The target is a DOMON-like domain-containing protein from Cyanobacteriota, and the sequence used here may be a single domain of it.

Target sequence: MSIDFKLIPFGADRPIPDIEIVGKIDRCQNHLSLQYQLLGDLEKIAIPAPSDSPKRQDELWRKTCFEWFVSIPNEPQYWEFNCSPSGDWNVYHFEDYRHKMQTESTLTELPFTIDRDDDRFALSVKLNLDRLKLGDRPLDLAITAVIQNIDETVTYWALTHTGDRPDFHRRDSFILAIDQ

The binder is a nanobody, with this starting sequence: QVQLQESGGGLVQAGGSLRLSCAASGRTSSIFEMGWFRQAPGKEREFVATIIWRDGVTYYTDSVKGRFTISRDNAKNTVYLQMNSLKPDDTAVYYCAASYPPFALTPDNTENIYWGQGTQVTVSS

A model of the two together, with the target as the first chain:
């Protein structure tokens, strides 16, 4: 099952950078592949440099960061995945909306690759859903990004924005259904 | 830990104004967002206004837009709520709140939020 997507910025009283964020998500049985493409005036975007020793880190959302959220239909729990252009990453589990956030310790790595040209940045990640016991489950996803401009202002991008603020954790924004 | 202290509540006639203050102390360097919630007797706590600490972007619930203004003084670790054109329906205990995760200041979230003790605002007709 393969789906193309485009992220939209949350409307704010500040300039939105002249970029597009598009991508593709594929699921084949227990394997999930997600690619983001950041297109346009990338000179205006602060993109973290690759780390010599990529590792699990907290608060990656303070800088440009690609995120996605995975939930199971009719169940309150969900996971948050964070991928920095630096190679740093994290995965959190929540029992319900922002409740009992814990590091997802069953994942010790989250491999992804980066490809960058002058006006294109791409980040590709693969996940074996069996590692979370999700390989035979239908899923509802949110796909998001935090984009820091070179002037340090931040814009928030998602498939949809369902509240008065760019709250990526709102379950009614998990609109991307991905079946096995 | 973050401690929050509100002040500036009181009794005011409809159409009047009040200014609330909330001073933050403790580990304030990580605060992402600060703001105000309110709770009337017998009702659920509701979002009023927030401000993003780093860049000053503000958010308001619809019922207060154009009447309330949130602002900050980063040097004093203080946020203010200027409340104008007050209505009896604005009567509530007003709570200052702060959070570290982005946009976690919501009525449905009880985690990673620091709360003040509350200050009473009463608007008489």
């Amino acid at each position: 099952m393969s789906i193309d997507f485009k992220l939209i910025p949350f409307g704010a009283d500040r300039p939105i950078p002249d970029i597009e964020i598009v991508g593709k998500i594929d699921r084949c049985q227990n394997h999930l592949s997600l690619q983001y493409q950041l297109l346009g005036d990338l000179e205006k975007i602060a993109i973290p440099a690759p780390s010599d020793s990529p590792k699990r880190q907290d608060e990656l959302w303070r800088k440009t960061c690609f995120e996605w959220f995975v939930s199971i239909p009719n169940e309150p729990q969900y996971w948050e995945f964070n991928c920095s252009p630096s190679g740093d990453w994290n995965v959190y589990h929540f029992e319900d909306y922002r409740h009992k956030m814990q590091t997802e310790s069953t994942l010790t790595e989250l491999p992804f690759t980066i490809d960058r040209d002058d006006d294109r940045f791409a980040l590709s990640v693969k996940l074996n859903l069996d590692r979370l016991k999700l390989g035979d489950r239908p899923l509802d996803l949110a796909i998001t990004a935090v984009i820091q401009n070179i002037d340090e202002t931040v814009t928030y991008w998602a498939l949809t924005h369902t509240g008065d603020r760019p709250d990526f954790h709102r379950r009614d924004s998990f609109i991307l259904a991905i079946d096995q | 830990q973050v401690q929050l202290q509100e002040s500036g509540g009181g009794l005011v006639q409809a159409g009047g104004s009040l200014r609330l203050s909330c001073a933050a102390s403790g580990r304030t360097s990580s605060i992402f967002e600060m703001g105000w919630f309110r709770q009337a007797p017998g009702k659920e706590r509701e979002f009023v206004a927030t401000i993003i600490w780093r860049d000053g972007v503000t958010y308001y619930t619809d019922s207060v837009k154009g009447r309330f203004t949130i602002s900050r003084d980063n040097a004093k670790n203080t946020v203010y709520l200027q409340m104008n054109s007050l209505k009896p329906d604005d009567t509530a205990v007003y709570y200052c709140a702060a959070s570290y995760p982005p946009f976690a200041l919501t009525p449905d979230n009880t985690e990673n939020i620091y709360w003040g003790q509350g200050t009473q605002v009463t608007v008489s007709s």

The site on the target includes the helical residues Trp61 and Arg62, the strand residues Val154 and Tyr156, and loops carrying Arg14, Glu59, Tyr97 to Met101, and Asp164 to Asp167. All structures and outcomes here come from computation, and none from experiment. Numbering runs sequentially along each chain, without an antibody scheme. Every mutation is in the nanobody, and each mutant is compared with the working design, the best one so far.

Problem: What happens on changing isoleucine 52 to methionine and glutamate 111 to aspartate? Ile52, in CDR2, has no lasting contact with the target. Glu111, in CDR3, rests against target His99 and hydrogen-bonds to it and to the backbone of target Lys100.

Solution: The mutant ranks worse and is set aside. Met52 also stays clear of the target, Asp111 keeps the glutamate's contacts, and binder Tyr100 gains a hydrogen bond to target Glu59. These contacts do not explain the decline.

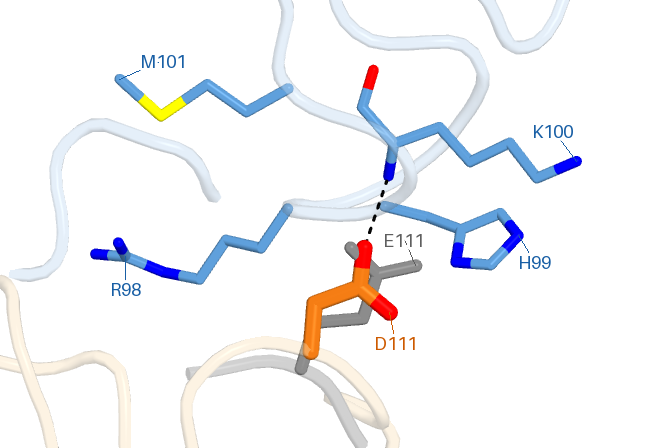
Glutamate 111 to aspartate beside target His99 and Lys100, with the old side chain gray, the new one orange and target residues blue. These views use one predicted model apiece and draw its polar contacts as dashes; a bond that most other predictions lack is treated as absent in the text.

Problem: How does the design respond to aspartate 55 to glutamate with phenylalanine 103 to aspartate? Asp55, in CDR2, grazes target Arg14. Phe103, in CDR3, lies against target Tyr156, Pro166 and Asp167, and its backbone hydrogen-bonds to target Arg98.

Solution: The pair is predicted to be strongly deleterious and is dropped. The model cannot place this mutant reliably. A carboxylate would plausibly suit the ring's largely nonpolar surroundings poorly, especially near target Asp167, though either mutation could contribute.

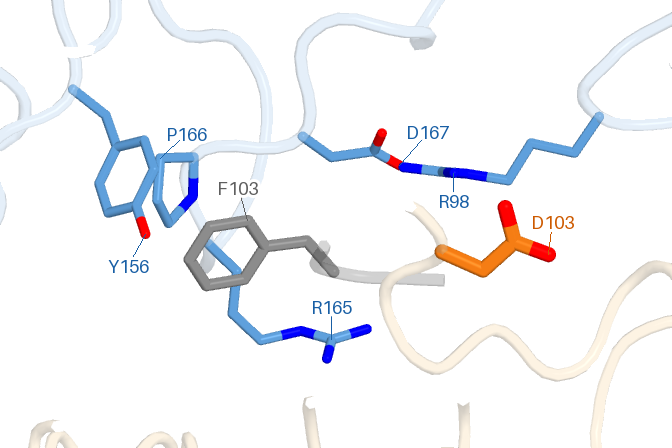
Phenylalanine 103 to aspartate, overlaid on the earlier pose, near target Tyr156, Pro166 and Asp167.

Problem: What about valine 57 to glutamine with glutamate 111 to aspartate? Val57, in CDR2, leans on target Arg14, while Glu111 engages target His99 and Lys100.

Solution: The modelled interaction gets stronger, and both mutations enter the working design. Gln57 hydrogen-bonds to target Arg14 and the backbone of target Val154, and binder Thr58 and Tyr59 also reach that arginine. Asp111 preserves the old contacts. An amide offers polar bonds that valine cannot, which may explain the gain, but neither mutation is tested alone.

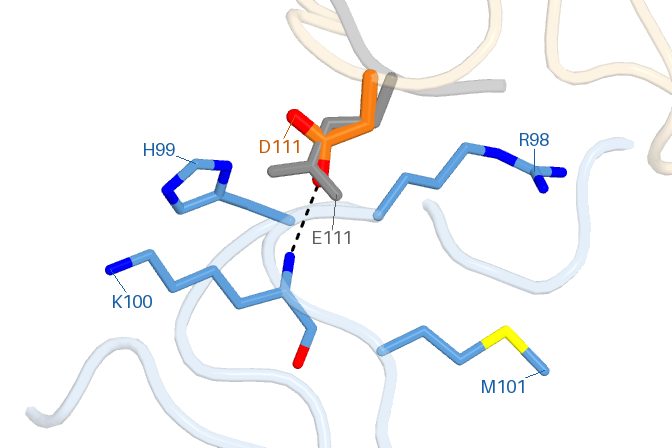
Glutamate 111 to aspartate with target Arg98, His99, Lys100 and Met101.

Problem: Glu33, in CDR1, forms a salt bridge with target Arg165. What follows from glutamate 33 to threonine?

Solution: This mutant ranks far worse, so glutamate stays. No trustworthy binding pose emerges. Threonine is short and uncharged, and losing the acid opposite the arginine is a likely cause.

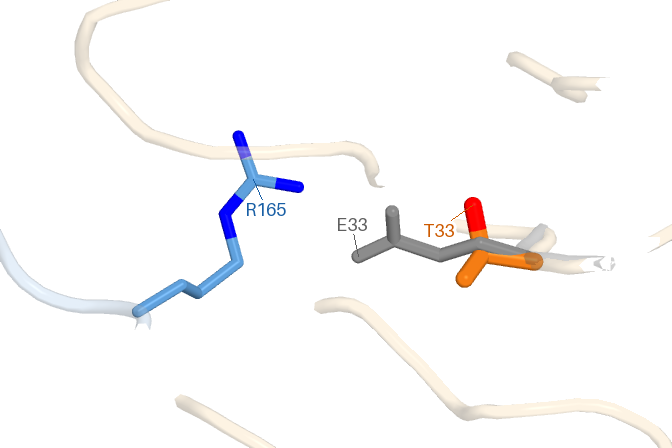
Glutamate 33 to threonine, overlaid on the earlier pose, with target Arg165.

Problem: What is the effect of serine 30 to glycine with proline 101 to histidine? In the working design, Ser30 of CDR1 makes no persistent target contact, and Pro101 of CDR3 only brushes target Arg98.

Solution: The combination is computed to be favorable, and both mutations are kept. The Gly30 backbone hydrogen-bonds to target Arg62, and His101 settles against target Met101, although binder Gln57 loses its bond to target Val154. Glycine's flexibility and histidine's longer reach may each improve the fit.

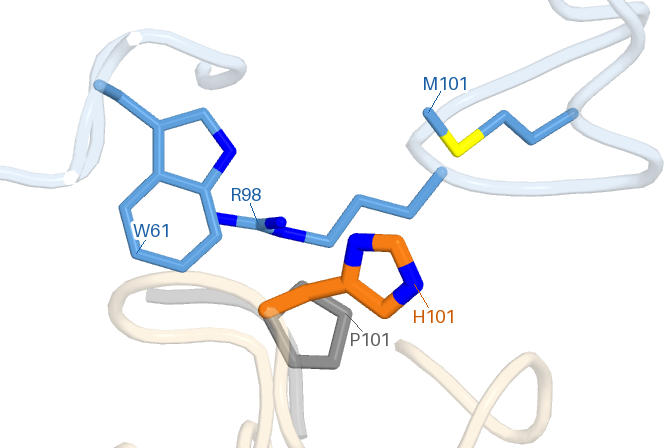
Proline 101 to histidine among target Trp61, Arg98 and Met101.

Problem: Ile52 still has no regular partner on the target. What does isoleucine 52 to methionine do alone?

Solution: It is expected to hurt, and isoleucine remains. Met52 finds no partner either, and binder Tyr100 gains a backbone hydrogen bond to target Arg62, so the contacts leave the result unexplained. Both mutants carrying this methionine fall behind, perhaps because branched isoleucine supports CDR2 better.

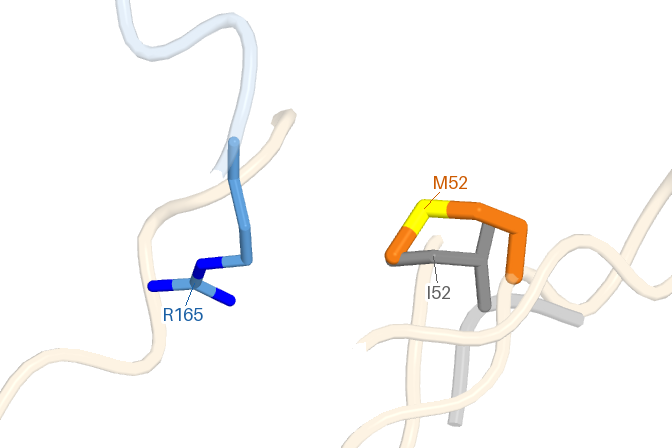
Isoleucine 52 to methionine, shown with target Arg165.

Problem: Phe103 now sits against target Tyr156 and Pro166, with its backbone bonded to target Arg98. How does phenylalanine 103 to leucine fare?

Solution: The modelled interaction gets weaker, and the ring is retained. Leu103 keeps the same partners, but binder Ala104 slips off target Arg98. A broad aromatic face probably fills this space better than a smaller aliphatic group.

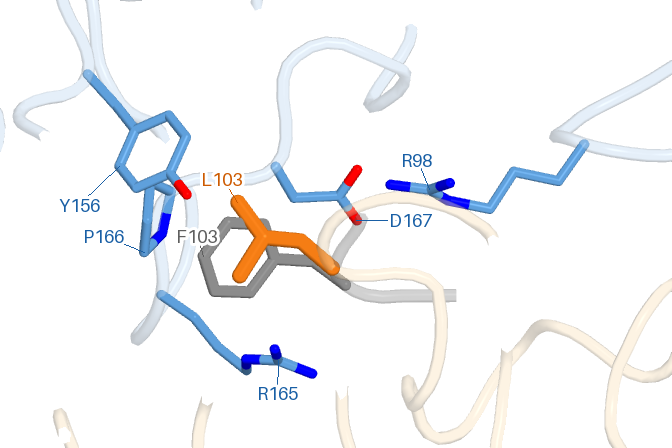
Phenylalanine 103 to leucine near target Arg98, Tyr156 and Pro166.

Problem: Phe32, in CDR1, presses against target Trp61. How does phenylalanine 32 to leucine fare?

Solution: This mutant ranks better and becomes the working design. Leu32 only skims the tryptophan, which now meets the side chain of binder His101 and the backbone of binder Tyr100. The backbone hydrogen bond to target Arg62 passes from binder Gly30 to Ser29. The smaller residue may give CDR3 room to approach. The gain comes despite the loss of binder Glu33's salt bridge, so that bridge alone may not account for the glutamate's value.

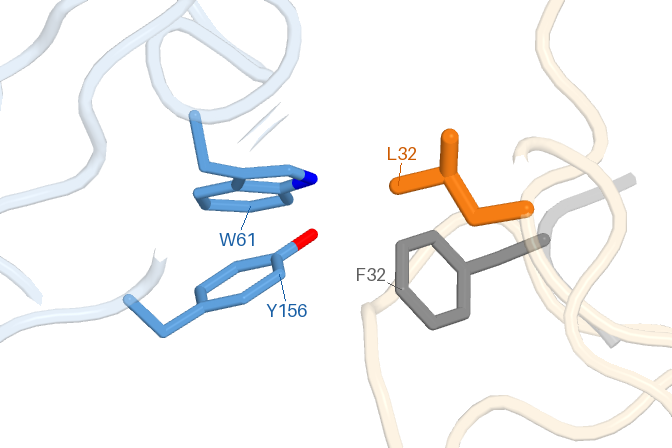
Phenylalanine 32 to leucine with target Trp61 and Tyr156.

Problem: What comes of histidine 101 to phenylalanine with phenylalanine 103 to glycine? His101 touches target Trp61 and Met101, while the Phe103 ring covers target Tyr156, Arg165 and Pro166.

Solution: A much weaker interaction is predicted, and neither mutation is kept. Phe101 retains the histidine's partners, but Gly103 holds only the backbone bond to target Arg98. The missing ring is the likelier cause, in line with the leucine result at that position.

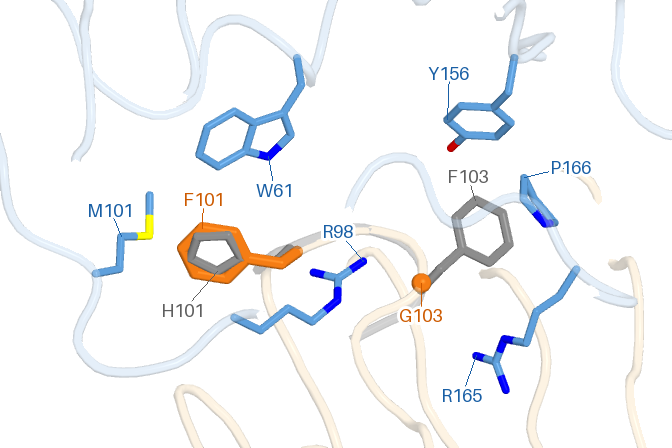
Histidine 101 to phenylalanine and phenylalanine 103 to glycine, with target Trp61, Met101, Tyr156 and Pro166.

Problem: Ala104, in CDR3, makes only glancing contact with target Arg98. What does alanine 104 to tryptophan bring?

Solution: The change is computed to be highly unfavorable, so alanine stays. Trp104 reaches target Phe94, Arg98 and His169. However, binder Pro102 loses its hold on target Trp61 and Arg98, and binder Thr106 loses its hydrogen bond to target Tyr97. The bulky indole seems to win its contacts by displacing the rest of the loop.

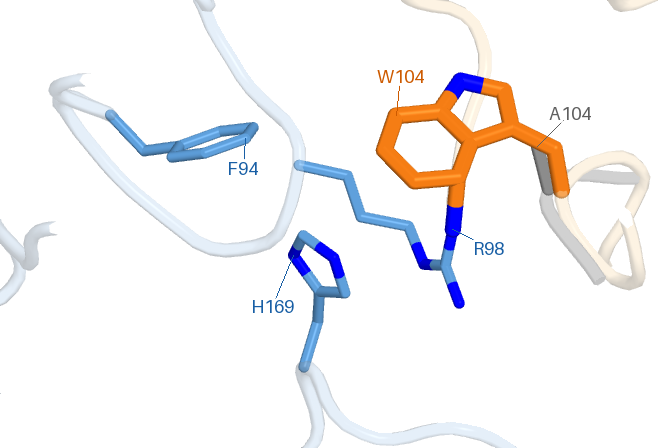
Alanine 104 to tryptophan with target Phe94, Arg98 and His169.

Problem: Tyr100, in CDR3, hydrogen-bonds to target Trp61 through its backbone. What results from tyrosine 100 to glycine?

Solution: The mutant ranks far worse and is discarded. Gly100 hardly meets the tryptophan, and binder Arg27 loses a salt bridge with target Glu59. Glycine could make the same backbone bond, so the tyrosine side chain probably helps hold the loop in position.

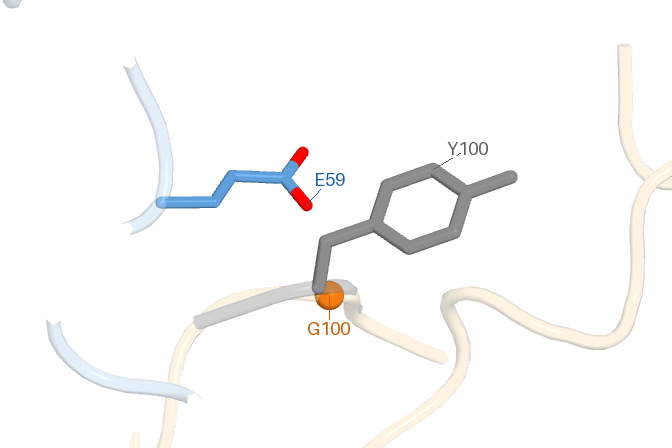
Tyrosine 100 to glycine, shown with target Glu59.

Problem: How do arginine 54 to leucine and proline 102 to lysine act together? Arg54, in CDR2, lies along target Arg62 and Val154 and hydrogen-bonds to the Arg62 backbone. Pro102, in CDR3, nestles against target Trp61 and Tyr156, with a backbone bond to target Arg98.

Solution: They are expected to hurt badly and are not adopted. Lys102 keeps the proline's contacts, whereas Leu54 only rests on target Arg62. Binder Asp55 also loses a salt bridge with target Arg14. Leucine's lack of a side-chain hydrogen-bond donor and the loss of proline's rigidity are both plausible causes.

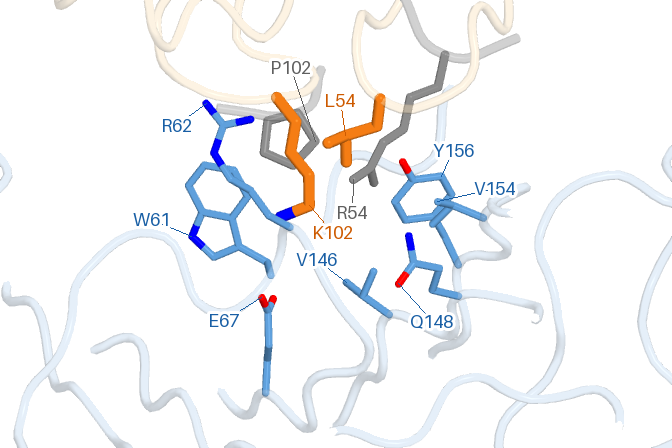
Arginine 54 to leucine and proline 102 to lysine near target Trp61, Arg62, Val154 and Tyr156.

Problem: What about leucine 32 to isoleucine with aspartate 108 to tryptophan? Leu32 lightly touches target Trp61, and Asp108, in CDR3, sits against target Tyr97.

Solution: The modelled interaction gets much weaker, leaving the working design unchanged. Ile32 lies more fully on target Trp61, Trp108 stays on target Tyr97, and binder Glu33 regains its salt bridge. Yet binder Thr106 loses its hydrogen bond to that tyrosine. Added bulk at 108 may disturb the loop, though the isoleucine could share the blame.

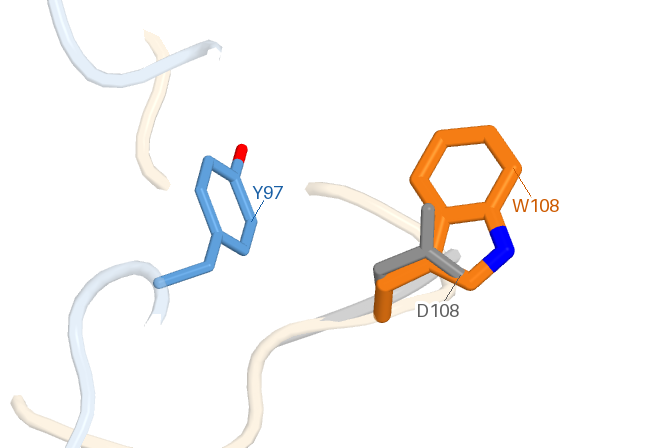
Aspartate 108 to tryptophan beside target Tyr97.

Problem: What happens with arginine 54 to isoleucine and asparagine 112 to tyrosine? Arg54 engages target Arg62 and Val154, and Asn112, in CDR3, contacts target Met101.

Solution: This pair is predicted to be very deleterious and is left behind. Tyr112 adds contact with target Arg98 and a hydrogen bond to the target Met101 backbone. Ile54 touches target Trp61 in place of the arginine's partners. Both nonpolar replacements at 54 give up the bond to the target Arg62 backbone, which suggests that it matters, but neither is tested alone.

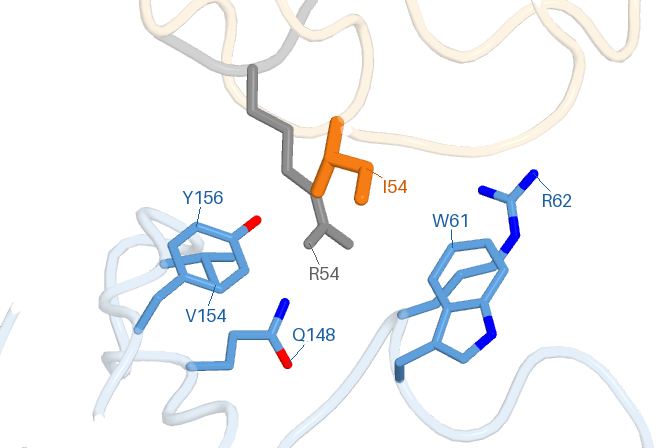
Arginine 54 to isoleucine near target Trp61, Arg62 and Val154.

Problem: How does leucine 32 to isoleucine combine with leucine 105 to tyrosine? Leu32 skims target Trp61, and the backbone of Leu105, in CDR3, hydrogen-bonds to target Arg165.

Solution: The mutant ranks much worse, and both leucines stay. The nanobody shifts on the target. Ile32 meets target Trp61 and Arg62, while Tyr105 lies against target Arg165 without the backbone bond. Binder Arg27 and Ser29 lose their bonds to target Glu59 and Arg62, respectively. Either the larger ring or the altered branching at 32 might force the shift.

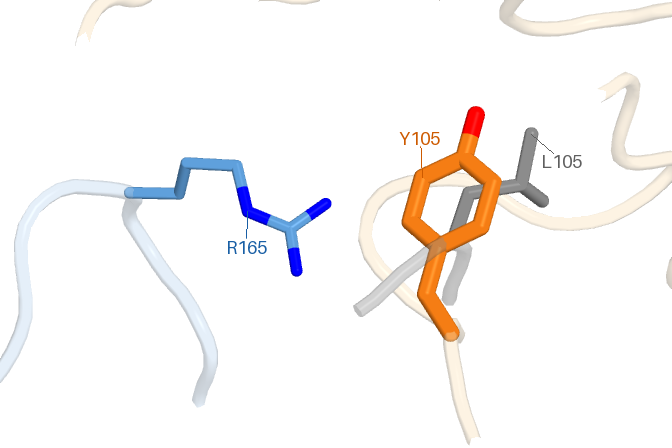
Leucine 105 to tyrosine beside target Arg165.

Problem: What is the result of arginine 27 to tyrosine with proline 102 to asparagine? Arg27, in CDR1, forms a salt bridge with target Glu59 but also lies near the like-charged target Arg62. Pro102 contacts target Trp61, Tyr156 and Arg98.

Solution: The changes are computed to be strongly unfavorable and are not kept. Tyr27 has no sustained target contact, Asn102 only grazes target Trp61 and Arg98, and binder Tyr100 and His101 come away from the tryptophan. Any relief of charge repulsion appears outweighed by the lost salt bridge, a looser CDR3, or both.

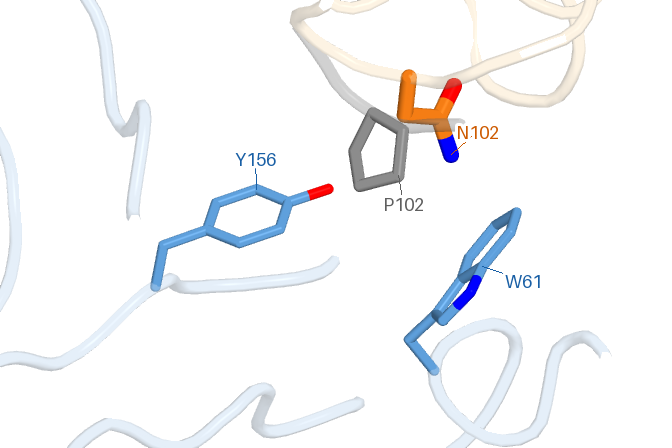
Proline 102 to asparagine with target Trp61 and Tyr156.

The best design overall carries serine 30 to glycine, phenylalanine 32 to leucine, valine 57 to glutamine, proline 101 to histidine and glutamate 111 to aspartate. It ranks far better than the start, and its interface is predicted with confidence.

Final sequence: QVQLQESGGGLVQAGGSLRLSCAASGRTSGILEMGWFRQAPGKEREFVATIIWRDGQTYYTDSVKGRFTISRDNAKNTVYLQMNSLKPDDTAVYYCAASYHPFALTPDNTDNIYWGQGTQVTVSS

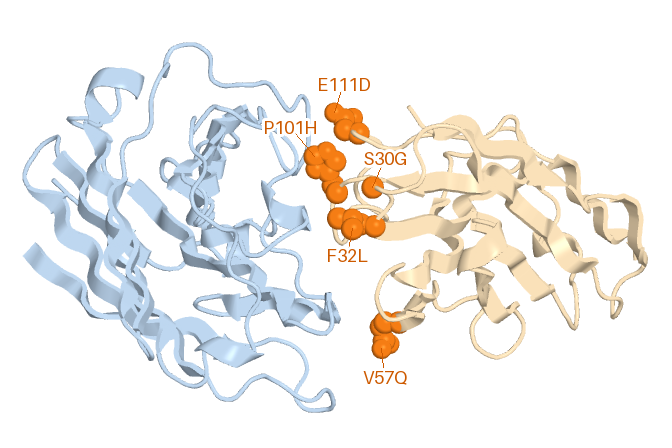
The whole final complex, with the target pale blue, the binder pale orange and the side chains that differ from the start as orange spheres.

Against this target, the predictions favor a well-shaped CDR3 lying across target Trp61, Tyr156, Pro166 and the Tyr97 to Met101 loop. In the binder, that means an aromatic ring at 103, tyrosine at 100 and a small residue at 104, with leucine preferred to phenylalanine at nearby 32. Evidence from paired mutations is less certain, but supports glycine at 30, histidine at 101, proline at 102 and leucine at 105.

Around this core, the predictions favor polar and charged partners. Binder Arg27 pairs with target Glu59, Arg54 with the target Arg62 backbone, Asp55 with target Arg14, and Asp111 with target His99. Glutamine at 57 is compatible with a better design, and glutamate is strongly preferred to threonine at 33, even though its salt bridge is absent at the end. The predictions argue against methionine at 52, glycine at 100, a smaller side chain at 103 and tryptophan at 104, and more tentatively against nonpolar residues at 54 and large rings at 105 or 108. In these models, new contacts do not pay when they come at the cost of the loops' existing fit.